Researcher: The target, a DUF86 domain-containing protein from Cyanophyceae, ends in a phenylalanine, the only aromatic residue at the site. The binder is a nanobody, and both chains are numbered sequentially.

Target: MLPREPDYLEDMLEAAKLAQYFVNGIDWETFAQDLMRQAAVMRQFTIIGEAARRISPETQGLLTNIPWRKIIGMRNRLTHEYDDLDIQVVWDTVQIALPGLVNTLETILAEVNGEF

Starting binder: EVQLVESGGGLVQPGGSLRLSCAASGRTFSRFAMAWYRQAPGKGRELVAGINVLRRAKYADSVKGRFTISRDNAKNTLYLQMNSLRPEDTAVYYCAARESPINTNDPKPKVNFDYWGQGTLVTVSS

Modeller: Every structure and binding change here is computed, not measured. Mutations are in the binder, and each variant is compared with the template, the best design so far.

Researcher: Binder P101, in CDR3, rests against target T107 and E111. Is P101→Q predicted to strengthen or weaken binding?

Modeller: Neither; predicted binding stays about the same, so the template stands. Glutamine only grazes those residues. Target E111 gains a hydrogen bond from binder S100 but loses its salt bridge to binder R98, perhaps an even trade.

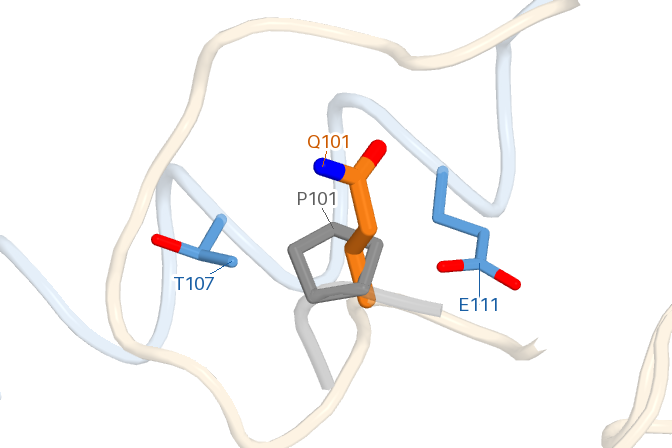
P101→Q beside target T107 and E111, with the old side chain gray, the new orange and target residues blue. Only one of the repeated predictions is pictured each time, with dashes for its possible hydrogen bonds; the text goes by what most predictions agree on, which may be fewer bonds.

Researcher: In CDR1, A33 brushes target E111 and F116, and M34 brushes F116. In CDR3, I102 lies against target I108 and E111, while K110 has no lasting contact. Estimate the effect of A33→V + M34→L + I102→V + K110→P.

Modeller: It likely improves binding, and becomes the template. V33 now presses on target F116, and V102 keeps isoleucine's partners. Valine may cover the aromatic ring better than alanine, but no mutation is tested alone.

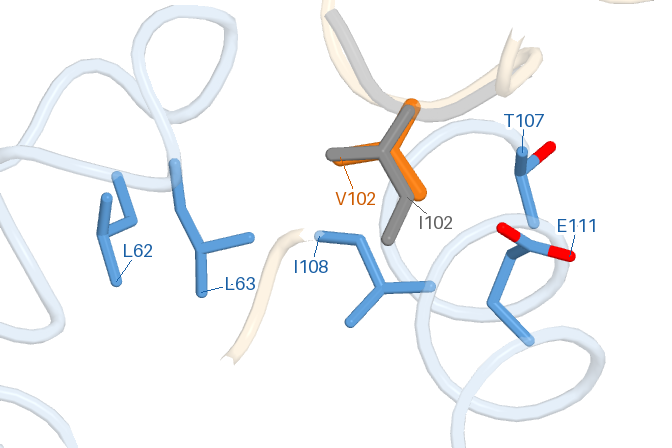
I102→V among target L62, L63, T107, I108 and E111.

Researcher: On this template, P101 leans on target T107. Sort P101→Q here: stronger binder, weaker binder or no change?

Modeller: A much stronger predicted binder, and the new template. Q101's backbone hydrogen-bonds to target E111, plausibly through the amide hydrogen that proline lacks. Binder N52 gains a bond to target V112's backbone, and binder L54 leaves target M1, L62 and L63 for T59. The mutation's value evidently depends on its background.

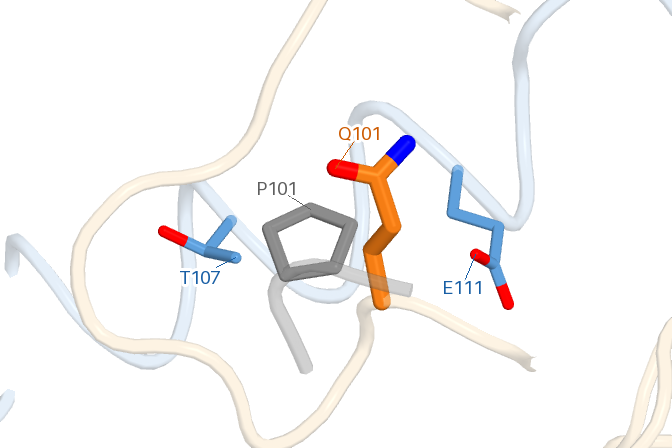
P101→Q near target T107 and E111.

Researcher: N52, in CDR2, holds target V112's backbone. Binder N103, in CDR3, hydrogen-bonds to target L62, T64 and N65. What does N52→S + N103→P do to affinity?

Modeller: It lowers predicted affinity sharply. Both positions lose their hydrogen bonds. Serine may be too short, and proline has no donor, though the blame can't be divided.

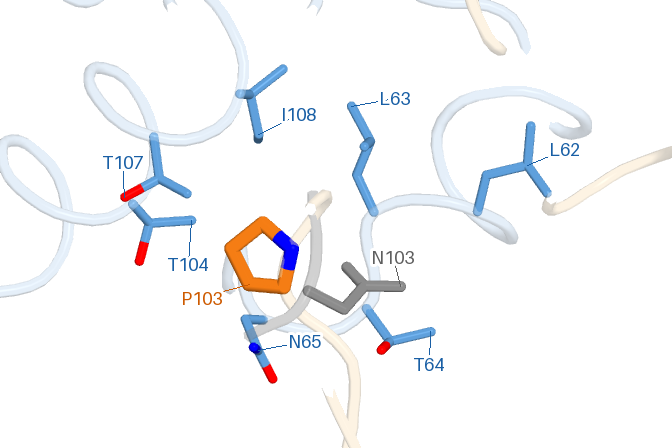
N103→P beside target L62, L63, T64 and N65.

Researcher: K58, in CDR2, bonds to the backbone of target N113 and G114 and lies along F116. What's the effect of K58→R?

Modeller: Neutral, as modelled, so lysine stays. Arginine makes the same contacts, presumably because it too carries donors on a long stem.

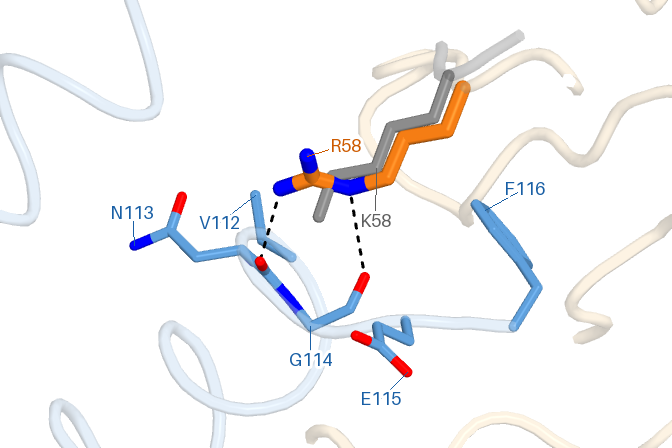
K58→R with target N113, G114 and F116.

Researcher: V53, in CDR2, skims target L62 and E111. In CDR3, R98 skims target E111, E115 and F116, and binder P110 grazes E115. Binder N103 bonds to the target's L62–N65 stretch. Is V53→A + R98→W + N103→D + P110→S predicted to strengthen or weaken binding?

Modeller: Predicted to weaken it greatly. The binder can't be placed reliably, so no contacts explain this. Aspartate's inability to donate to backbone carbonyls is one possibility among several.

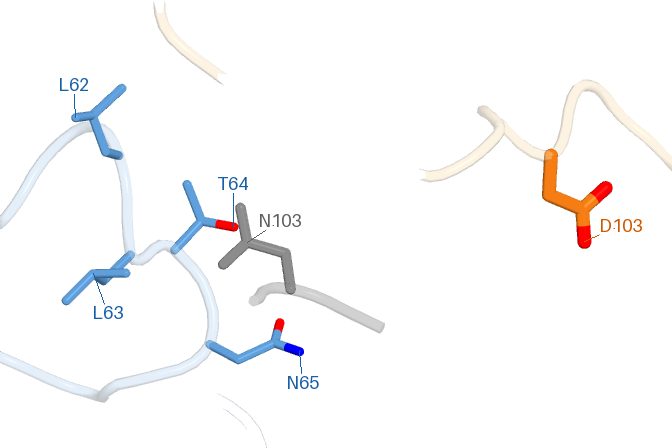
N103→D, laid onto the template's pose, beside target L62, L63, T64 and N65.

Researcher: R56, in CDR2, covers target P6 and V112 and hydrogen-bonds to N113. Binder N103 has the same network as before. Estimate whether R56→V + N103→Q improves, impairs or maintains binding.

Modeller: It likely impairs it severely. V56 meets target M1 instead, and binder L54 shifts back to target M1 and L62. Q103 keeps target L62 and N65 but loses T64. Valine may lack reach, or glutamine may be too long.

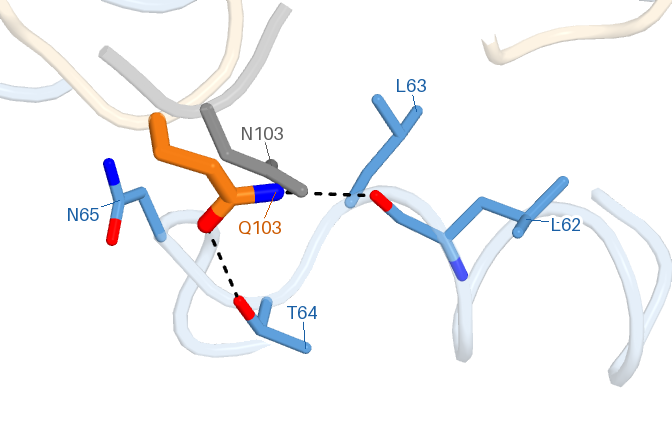
N103→Q facing target L62, L63, T64 and N65.

Researcher: R55, in CDR2, forms a salt bridge with target E58, and S100, in CDR3, hydrogen-bonds to target E111. Where does R55→W + S100→F fall: stronger, weaker or no change?

Modeller: A far weaker predicted binder, with no trustworthy placement to inspect. Conceivably, bulky aromatics are poor substitutes for the polar partners of these glutamates.

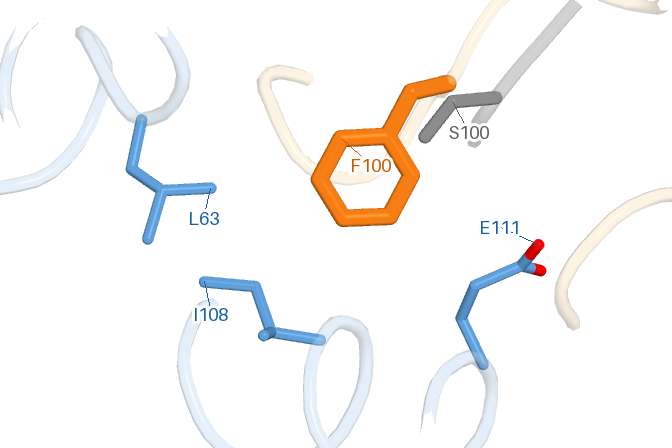
S100→F near target L63, I108 and E111.

Researcher: L34 lightly touches target F116, as V53 does target L62 and E111. What does L34→S + V53→H do to affinity?

Modeller: It lowers computed affinity steeply, although H53 nestles against target L62 and bonds to its backbone. Binder N52 loses its bond to target V112, and binder L54 returns to target M1. Histidine may displace CDR2, or serine may loosen the nanobody's core, where position 34 usually points.

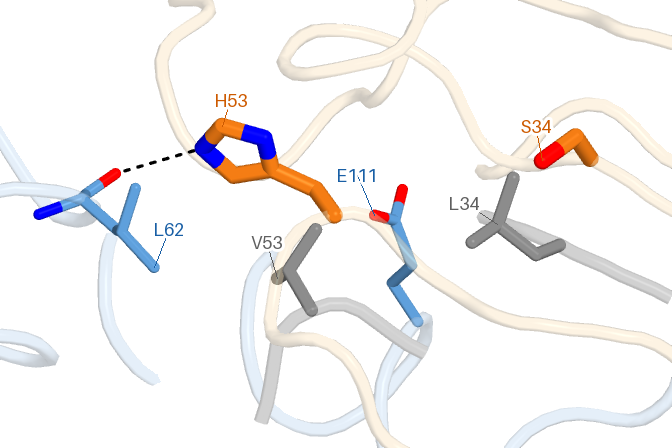
L34→S + V53→H with target L62 and E111.

Researcher: R31, in CDR1, grazes target G61, L62 and T64. What's the effect of R31→Q?

Modeller: Neutral, by prediction, and it isn't kept. Q31 hydrogen-bonds to target L62's backbone, which may merely replace a bond to water.

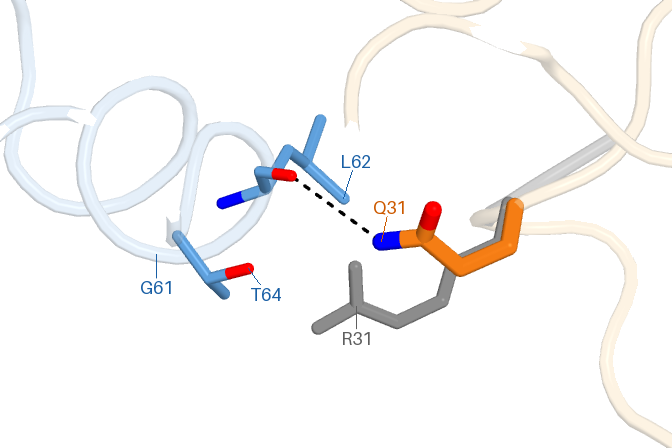
R31→Q beside target G61, L62 and T64.

Researcher: N105, in CDR3, brushes the target's N65 and N103. Is N105→D predicted to strengthen or weaken binding?

Modeller: Neither; predicted binding hardly moves, and asparagine stays. D105 just reaches target N65, probably too loosely for the charge to matter.

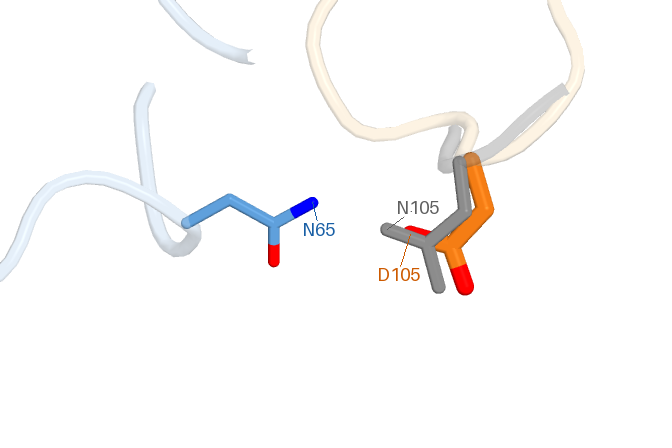
N105→D next to target N65.

Researcher: Also in CDR3, binder T104 skims target N65 and T107, and N112 has no persistent partner. What's your estimate for T104→A + N112→P?

Modeller: It likely improves binding, and becomes the template. Neither residue adds contacts itself. However, binder R31 settles on target L62, binder P107 meets target E106, and binder N105's backbone bonds to target N103, while binder R55 loses its salt bridge. The gain may come from loop shape, through either mutation.

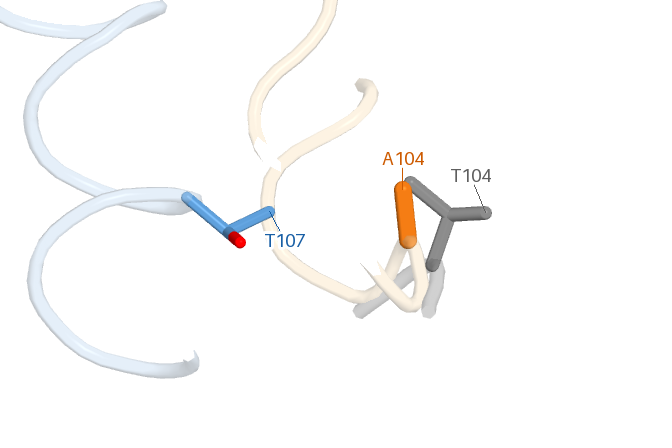
T104→A near target T107.

Researcher: K58 still holds target N113, G114 and F116. Sort K58→R on this template: stronger, weaker or no change?

Modeller: No real predicted change, so lysine remains. Arginine keeps target N113 and F116 but drops the G114 bond, which suggests that bond is dispensable here.

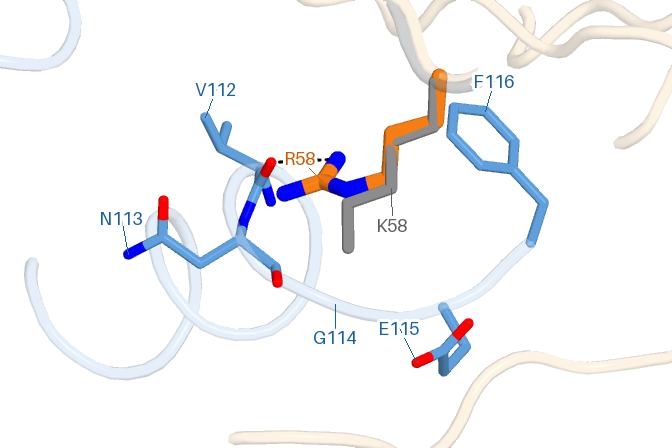
K58→R along target V112 through F116.

Researcher: R98 makes only glancing contact with target E111, E115 and F116. What does R98→H do to affinity?

Modeller: It lowers predicted affinity greatly. H98 finds no stable partner, binder R31 lets go of target G61 and L62, and binder L54 moves onto target M1. Arginine's charge near two glutamates may help orient the nanobody.

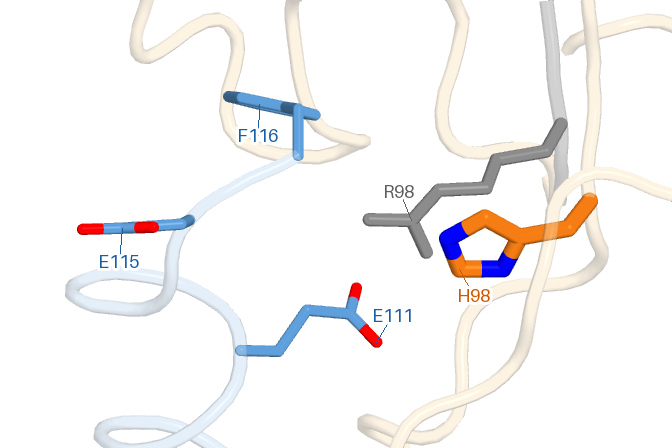
R98→H with target E111, E115 and F116.

Researcher: Starting from those same light contacts, what's the effect of R98→Y?

Modeller: Negative, and strongly so in the prediction. Y98 only grazes target E111, and binder R31 and L54 shift as they do with histidine. Neither ring offers arginine's full positive charge or flexible reach, which may explain both results.

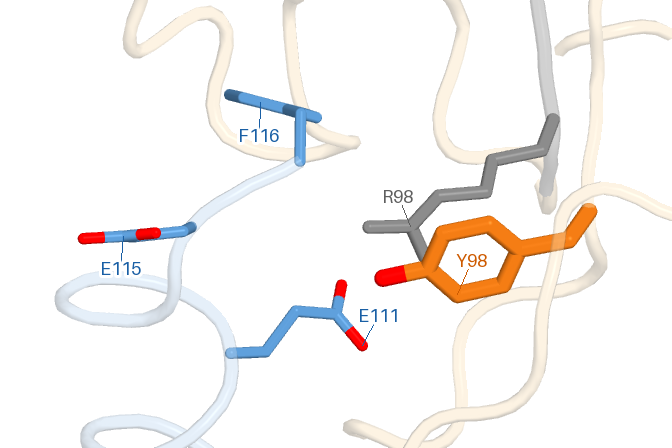
R98→Y with target E111, E115 and F116.

Researcher: L54, in CDR2, sits against target P6 and V112. Is L54→T predicted to strengthen or weaken binding?

Modeller: Predicted to weaken it. T54 keeps target V112 but loses P6, while binder R55 regains its salt bridge to target E58. The smaller, more polar threonine probably covers this nonpolar patch less well.

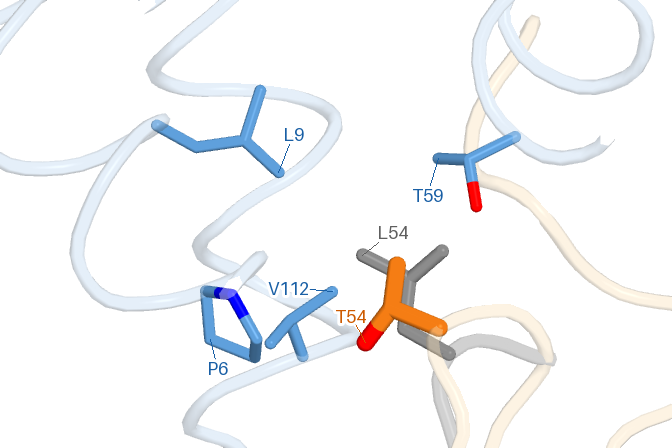
L54→T among target P6, L9, T59 and V112.

Researcher: Which design is best overall?

Modeller: The one carrying A33→V + M34→L + P101→Q + I102→V + T104→A + K110→P + N112→P. It is predicted to bind far better than the start, with a confidently modelled interface.

Final binder: EVQLVESGGGLVQPGGSLRLSCAASGRTFSRFVLAWYRQAPGKGRELVAGINVLRRAKYADSVKGRFTISRDNAKNTLYLQMNSLRPEDTAVYYCAARESQVNANDPKPPVPFDYWGQGTLVTVSS

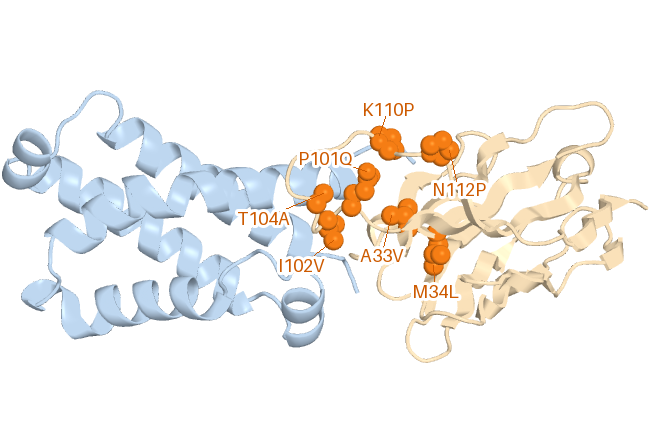
The final complex, with the target pale blue, the binder pale orange and side chains that differ from the start as orange spheres.

Researcher: What does this target want from a binder?

Modeller: The predictions favor nonpolar cover on its hydrophobic patches: binder V33 and F113 on target F116, binder L54 on target P6 and V112, and binder V102 on target L63 and I108. They favor hydrogen-bond donors for its exposed backbone, supplied by binder R31, N52 and N103, and by lysine or arginine at 58. Around target E111, they favor a small polar residue at binder position 100, an available backbone amide at 101, and arginine at 98, despite its faint contacts.

They disfavor histidine or tyrosine at 98 and threonine at 54. Variants replacing binder N52, V53, R55, R56, S100 or N103 also fare badly, though only combinations are tested. Several of the large predicted losses shift binder L54 onto target M1, so treat that arrangement as a warning even when it adds a hydrogen bond.